Engineer: What is the target, and where does the binder sit?

Analyst: It is a DUF718 domain-containing protein from Gammaproteobacteria, and the sequence may be one domain of it. The site combines a helix (M61 to H73), strand residues N5, V7 and V84 to P87, and a loop, E80 to G83. The helix offers acids D62, D63 and D69, the oily residues M61, M64, I65 and L68, and the basic R72. More acids, E80, E81 and D86, lie on the loop and the strand after it.

Engineer: Here are the sequences, numbered sequentially along each chain.

Target: MPHMNIVKFHVNPDNIDNFLDAFKNATLNQGQISAKLVQIAENKFCSIGLWESQSAMDEAMDDMISFLDTIRHMLITISEELGVTDPASGPVLIEHN

Starting binder, a nanobody: EVQLVESGGGTVQPGGSLRLSCEVSGTISSISSNGWDRQAPGKQRELVATIGSKGNIYYADSVKGRFAISRDKDKNTVYLEMNNLKPEDTAVYYCDVLLYSNLFGVGRISWGQGTQVTVSS

Co-folded model of the target and the binder:
């Protein structure tokens, strides 16, 4: 069953270009079908990943954490509970084509 | 719960050195990134240095070449060696830990109570 992860970022205005470059240079993980980065406010962004399955996404977790480590310094802390990312994920229940 | 205890702060003259330590304890079996932040009076907290879960290191431009972050995994301790200190380095220094969750990708951050570093001219 296809799975999606959605991650919101609050980016330091001084680092927006570096943040975009990090995503431009990133490659898809094994089992990742597609990835998009959208701007949802001046310095807020949302990454959207589509995965073949939840297990494919879980197996890529180390690589996703390694990527977050490289961009952590570009991010504004959202809260103590969330840290620097606001993530959500779930199975694709309904798809319109 | 994660606890962080900073030590090693103090007062030094310009050009001096200090070594900050941060002992991390509690539930830390998850993958983590460690860092040091600082906040001077009337200023916003700034990220000074980080060491990632795989050992990648970041320094703020204002401290690059003068500060060195390191981690001793056996002691669960993070260090910040500060050399060639300047008056503008005067701040409360906070150790941080960013915990990654394998199940949900949530990164929780915790800070210590801070240690004062004063560089007096």
């Amino acid at each position: 069953m296809p799975h999606m992860n959605i991650v919101k970022f609050h980016v330091n205005p001084d680092n927006i270009d570096n943040f975009l470059d990090a995503f431009k240079n990133a490659t898809l993980n094994q089992g990742q079908i597609s990835a998009k980065l959208v701007q949802i406010a001046e310095n807020k962004f949302c990454s959207i990943g589509l995965w073949e399955s939840q297990s494919a996404m879980d197996e890529a977790m180390d690589d996703m954490i390694s990527f977050l480590d490289t961009i952590r310094h570009m991010l504004i802390t959202i809260s103590e509970e969330l840290g620097v990312t606001d993530p959500a994920s779930g199975p694709v229940l309904i798809e319109h084509n | 719960e994660v606890q962080l205890v900073e030590s090693g702060g103090g007062t030094v003259q310009p050009g001096g050195s200090l070594r900050l330590s941060c002992e991390v304890s509690g539930t830390i079996s998850s993958i983590s990134s460690n860092g040091w932040d600082r906040q001077a009076p009337g200023k916003q907290r700034e990220l000074v240095a980080t060491i990632g879960s795989k050992g990648n290191i970041y320094y703020a431009d204002s401290v690059k070449g003068r500060f060195a972050i390191s981690r001793d995994k056996d002691k669960n301790t993070v260090y910040l060696e500060m050399n060639n200190l300047k008056p503008e380095d005067t701040a409360v220094y906070y150790c941080d830990v960013l915990l990654y969750s394998n199940l949900f990708g949530v990164g929780r951050i915790s800070w210590g109570q801070g240690t004062q570093v004063t560089v007096s001219s």

Analyst: Everything here, structures and outcomes alike, comes from computed models judged at the binding interface, not from measurement. Whether any design really binds is unknown.

At the start, the binder's CDR2 residue S53 hydrogen-bonds to the target's D69. In CDR3, D96 forms a salt bridge with R72, L98 packs against R72, and Y100 covers I65 and L68.

Engineer: Take S53R/K54R/G105L/V106R. Binder S53 bonds to D69 through both side chain and backbone, K54 and G105 make only slight contact, and V106 packs on P87. What happens?

Analyst: The modelled interface improves, and this variant becomes the incumbent. R53 forms a salt bridge with D62, and R54 forms one with D63. L105 settles among M61, M64, I65 and L68, while R106 reaches L82 and P87. Positive charge facing acids and an oily side chain among oily residues plausibly explain the gain, though the four substitutions came together.

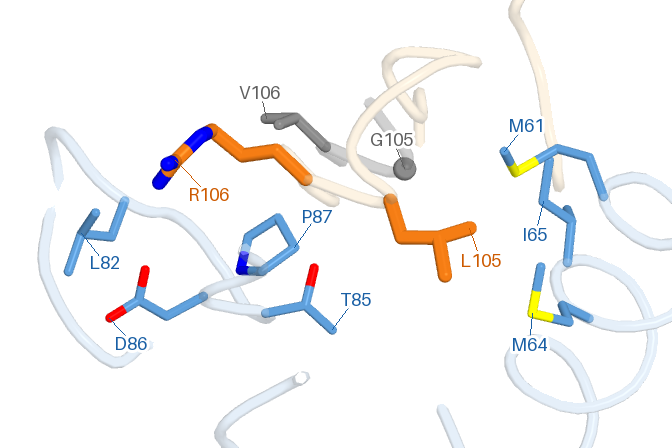
G105L/V106R, with the old side chains gray, the new ones orange and the target's residues, including M61, I65 and P87, blue. The close-ups each come from a single predicted structure, whose polar contacts are dashed; the description keeps to bonds found in a majority of the models.

Engineer: Next, R54K/N56L/S101T/R106V. R54 holds D63 and S66, the side chain of CDR2's N56 bonds to the backbone of D69, R106 packs on L82 and P87, and S101 has no lasting contact.

Analyst: The predicted effect is strongly negative, so the incumbent stays. K54 keeps only a slight touch on S66, L56 packs on T70, and V106 keeps P87 but loses L82. The lost salt bridge to D63 probably contributes, but the variant can't separate the four.

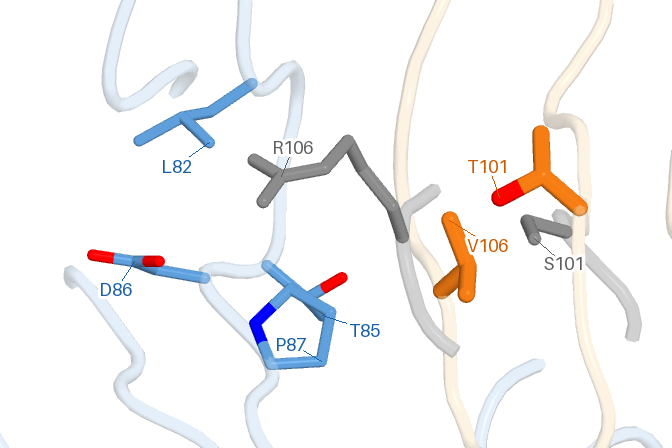
R106V/S101T near the target's L82, D86 and P87.

Engineer: Now N56D/L103N/R108F. N56 still bonds to D69's backbone, while L103 and R108, both in CDR3, graze M61 and the L82–G83 turn.

Analyst: This variant scores above the incumbent and replaces it. F108 packs on E81, L82 and G83, D56 trades its hydrogen bond for packing on T70, and N103 changes little. R106 also gains a bond to L82's backbone. The broad aromatic ring at 108 is a likely contributor, not a proven one.

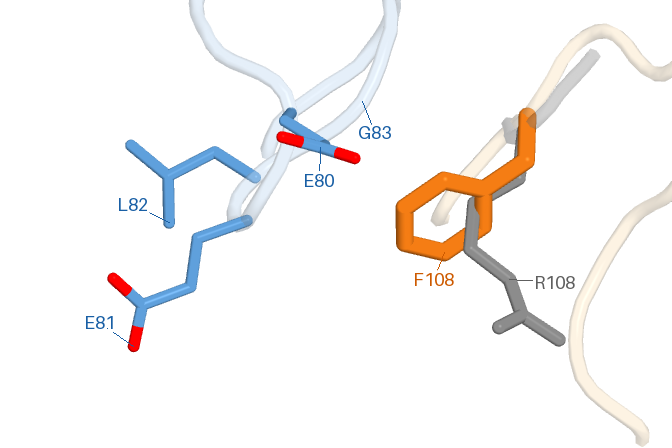
R108F beside the target's E81, L82 and G83.

Engineer: What about S32T/T50N/G52P/L98I? S32 in CDR1 hydrogen-bonds to D69, T50 and L98 pack on R72, and G52 lies close to D69.

Analyst: It is predicted to be damaging, and the incumbent holds. T32 keeps its bond and adds I65, P52 packs on D69, and I98 touches V84 as well as R72. Yet N50 loosens from R72, S33 loses its bond to R72, and R53 loses its salt bridge with D62. Those polar losses may outweigh the added packing.

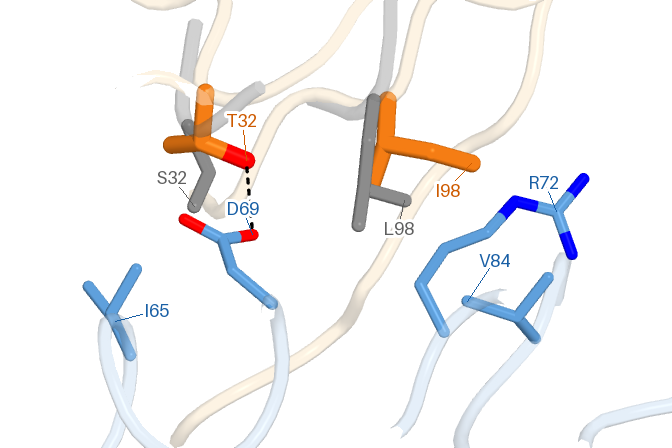
L98I/S32T near the target's I65, D69, R72 and V84.

Engineer: Then D56L/D96Q/L98F/Y100A. D56 packs on T70, D96 has its salt bridge with R72, L98 packs on R72, and Y100 covers I65 and L68.

Analyst: A large predicted loss; nothing is carried forward. The model no longer places the binder dependably, so there are no new contacts to read. Q96 has no charge to pair with R72, and A100 is too small to replace the tyrosine ring. Either could matter.

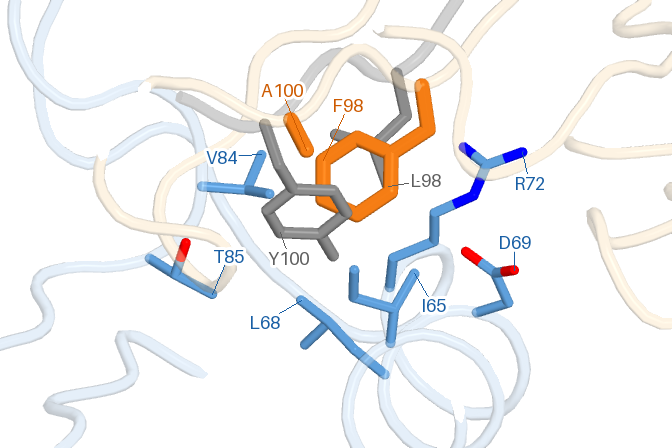
L98F/Y100A near the target's I65, L68 and R72.

Engineer: And R53I/L98Y? R53 pairs with D62 and also packs on I65, while L98 lies against R72.

Analyst: The variant scores far below the incumbent, which remains. I53 still packs on D62 and I65, and Y98 still meets R72. But isoleucine cannot form the salt bridge with D62, and S33 and T50 both lose contacts with R72. The missing charge is a reasonable suspect, with L98Y unresolved.

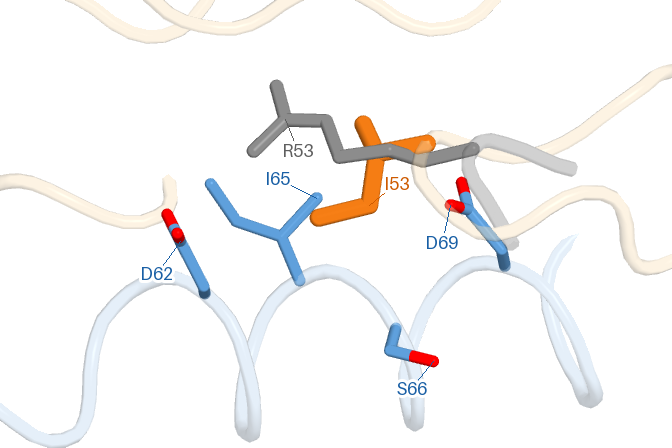
R53I beside the target's D62, I65, S66 and D69.

Engineer: Consider R54K/F108Q. R54 now bridges D62 and D63 and bonds to S66; F108 packs on E81, L82 and G83.

Analyst: Damaging, by prediction, though less severely than the previous variant. The incumbent stays. K54 keeps D63 but gives up D62 and the bond to S66. Q108 has one hydrogen bond to E81's backbone in place of the ring's packing. Lost aromatic surface probably counts, alongside the thinner contacts at 54.

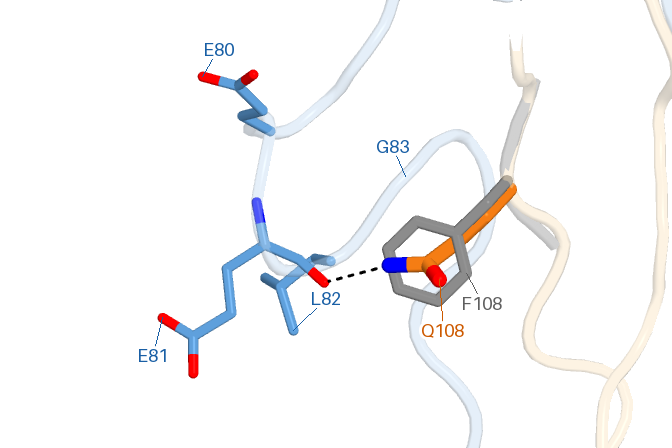
F108Q near the target's E81, L82 and G83.

Engineer: Now N34Y/F104T. N34 in CDR1 grazes R72, and F104 in CDR3 grazes P87.

Analyst: The predicted effect is positive, and both substitutions enter the incumbent. Y34 still only brushes R72, and T104 now sits near M61 and I65. L105 gains V7, while R54 loses its bridge to D62 and R53 its packing on I65. The contacts don't clearly explain the gain.

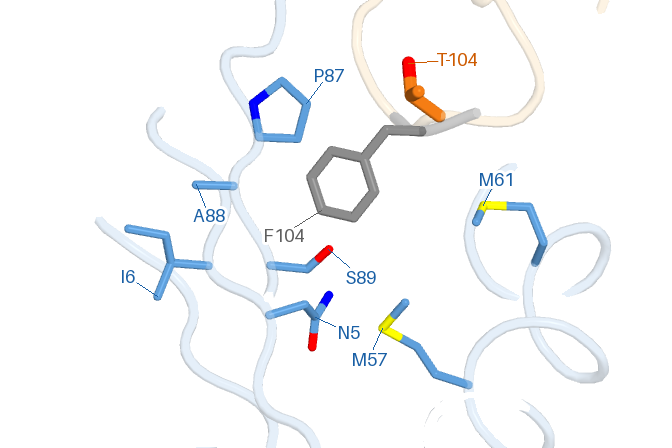
F104T near the target's M61 and P87.

Engineer: L105R/R106Y comes next. L105 packs among V7, M61, M64, L68 and P87; R106 has a salt bridge with D86 and a bond to L82's backbone.

Analyst: Strongly damaging, by prediction, and rejected. The binder has no reliable placement. A charged arginine suits that oily patch poorly, and tyrosine cannot supply the positive charge facing D86, so both substitutions are suspects.

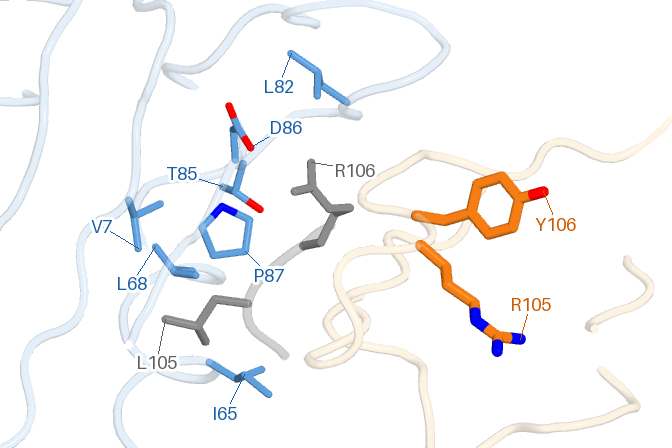
L105R/R106Y laid onto the earlier design's pose, near the target's V7, L68, D86 and P87.

Engineer: Try S32K/R53Y/L98W/F108S. S32 bonds to D69, R53 pairs with D62, L98 packs on R72, and F108 covers the E81–G83 turn.

Analyst: The modelled interface deteriorates badly, and the incumbent is kept. K32 swaps its bond for packing on I65. Y53 finds a hydrogen bond to D62, W98 still packs on R72, and S108 retains only E81. Serine's small side chain leaves the turn less covered, which may be part of the loss.

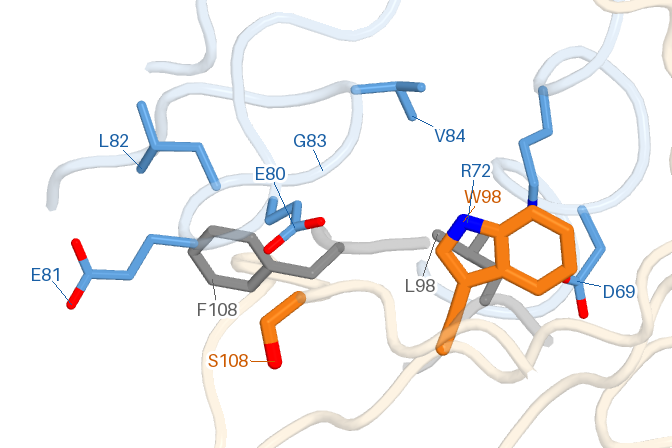
F108S/L98W near the target's D69, R72, E81 and L82.

Engineer: How does Y34L/G35L/R54S/I109V fare? Y34 and G35 graze R72, R54 holds D63 and S66, and I109 packs on V84.

Analyst: Another large predicted loss, with no trustworthy pose. S54 lacks the charge that pairs with D63, a plausible part of the cause, but the other three cannot be cleared. The incumbent is unchanged.

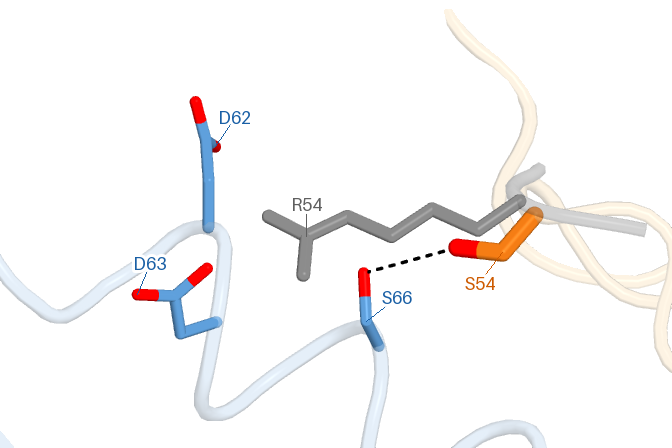
R54S near the target's D62, D63 and S66.

Engineer: And G52N/L98E, with G52 near D69 and L98 on R72?

Analyst: It scores far below the incumbent and is dropped. N52 does bond to D69, and E98 forms a salt bridge with R72. However, E98 also brings negative charge close to D69, and contacts at D56, R106 and F108 thin out. Repulsion from D69 is a likely cost.

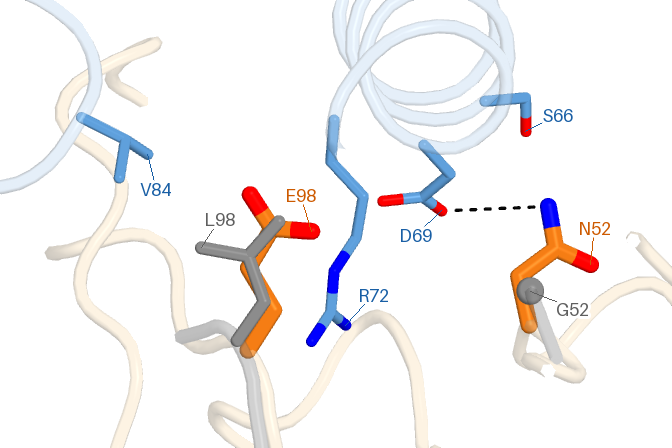
L98E/G52N near the target's S66, D69, R72 and V84.

Engineer: S32N/G107A looks small. S32 bonds to D69, and G107 bonds through its backbone to V84 and T85.

Analyst: Even so, the predicted loss is large, and the incumbent remains. N32 packs on I65 instead of bonding to D69, while A107 keeps both backbone bonds. The contacts don't account for a drop of this size.

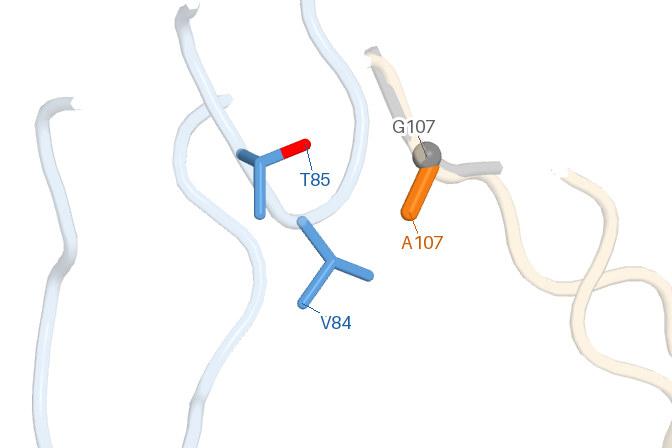
G107A beside the target's V84 and T85.

Engineer: Next is S33N/N103F/L105W/G107F. S33 bonds to R72, N103 grazes M61, L105 fills the oily patch, and G107 pairs with the strand.

Analyst: Strongly damaging in the prediction, with the binder's placement lost. Three CDR3 residues become bulky aromatics at once, and crowding is a fair guess. Nothing is carried forward.

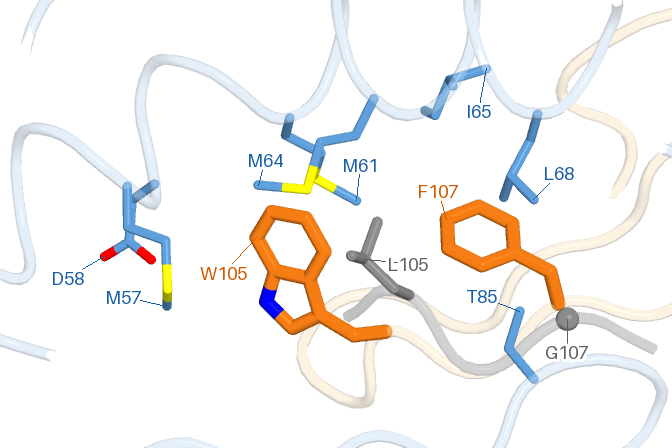
L105W/G107F near the target's M61, M64, I65 and L68.

Engineer: T104F/R106V? T104 lies near M61 and I65, and R106 pairs with D86.

Analyst: A large predicted loss, so both are rejected. F104 returns to the edge of P87. V106 packs on L82 and P87 but cannot pair with D86, and that missing charge probably matters.

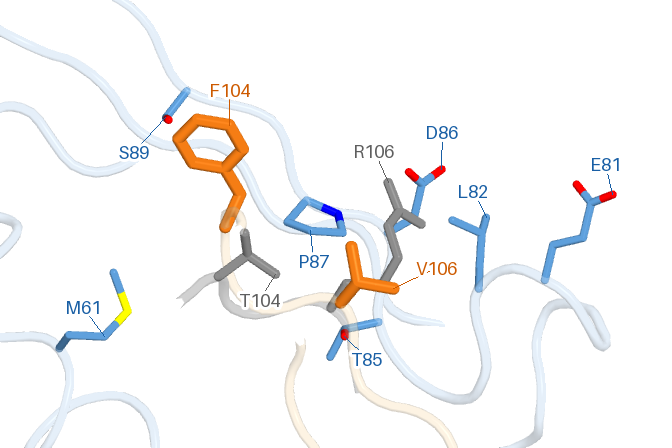
R106V/T104F near the target's M61, L82, D86 and P87.

Engineer: R54L/G107M, then. R54 holds D63 and S66; G107 has its two backbone bonds.

Analyst: The predicted effect is heavily negative, and the incumbent stands. M107 keeps those bonds and adds packing on L68, R72, V84 and T85, but L54 has no lasting contact. The lost charge pairing at D63 fits the result, though G107M may also contribute.

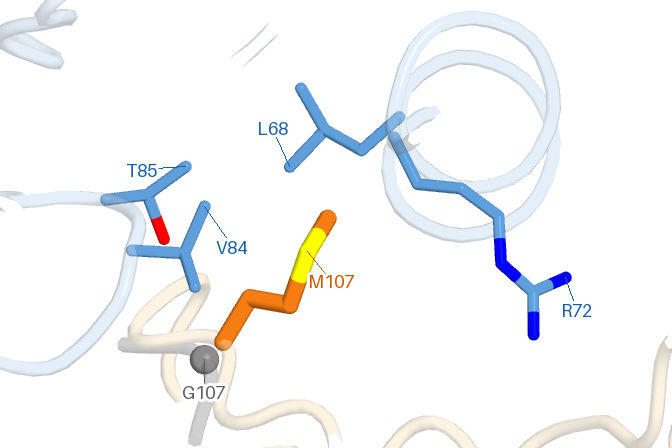
G107M near the target's L68, R72, V84 and T85.

Engineer: What of Y34N/L105F? Y34 grazes R72, and L105 sits in the oily patch.

Analyst: Damaging, though not drastically; the incumbent stays. N34 still grazes R72, and F105 keeps every contact of the leucine and adds I65. The contacts don't explain the loss.

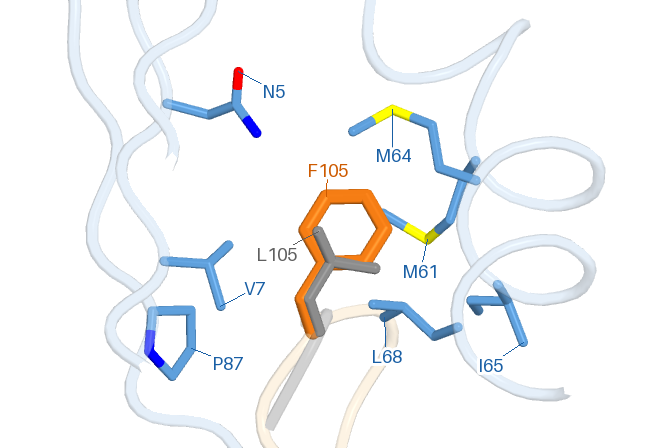
L105F among the target's V7, M61, M64, I65 and L68.

Engineer: And Y58F/L105W/R106W? Y58 in CDR2 packs on H73, L105 fills the oily patch, and R106 pairs with D86.

Analyst: The prediction is a severe loss, without a dependable pose. W106 has no charge for D86, and W105 may be too bulky. The three can't be separated.

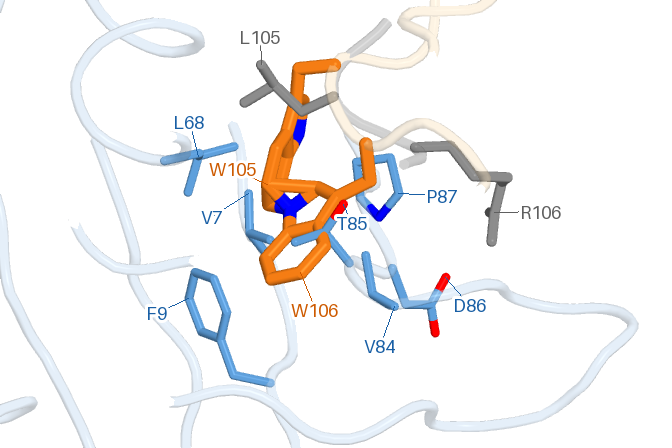
L105W/R106W laid onto the earlier design's pose, near the target's V7, L68, D86 and P87.

Engineer: Which design finishes best?

Analyst: That was the last variant. The best is the incumbent set by N34Y/F104T, predicted to be far better than the start. It also carries S53R, K54R, N56D, L103N, G105L, V106R and R108F.

Final binder: EVQLVESGGGTVQPGGSLRLSCEVSGTISSISSYGWDRQAPGKQRELVATIGRRGDIYYADSVKGRFAISRDKDKNTVYLEMNNLKPEDTAVYYCDVLLYSNNTLRGFISWGQGTQVTVSS

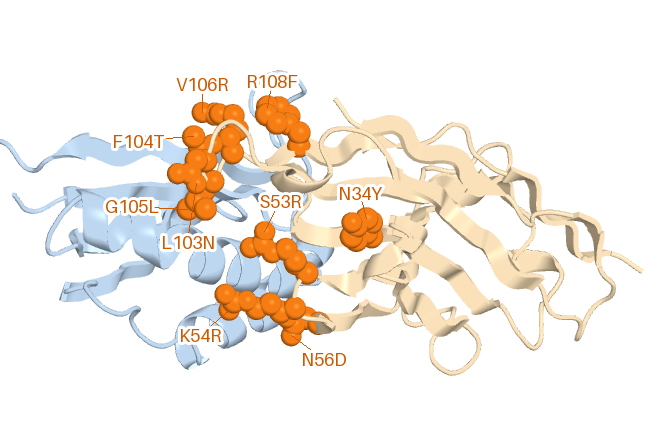
The whole final complex, target pale blue and binder pale orange, with side chains that differ from the start as orange spheres.

Engineer: So what does this target want from a binder?

Analyst: The predictions favor positive charge facing its acids: R53 toward D62, R54 toward D63 and R106 toward D86. Every uncharged replacement tried at these positions sits in a losing variant, as does lysine at 54.

Between the arginines, position 105 favors a medium-sized oily side chain. Leucine is in the best design, while variants with arginine, tryptophan or phenylalanine there all lose. At 108, an aromatic ring over the E81–G83 turn looks better than glutamine or serine. G107 is best left alone, since alanine, methionine and phenylalanine all appear in losing variants, even where its backbone bonds survive.

Around R72, the predictions favor keeping D96 and L98, with Y100 covering I65 and L68. Avoid placing negative charge at 98, close to D69.

One caution covers all of this: every variant combined substitutions, so these are patterns across variants, not proof for any single residue.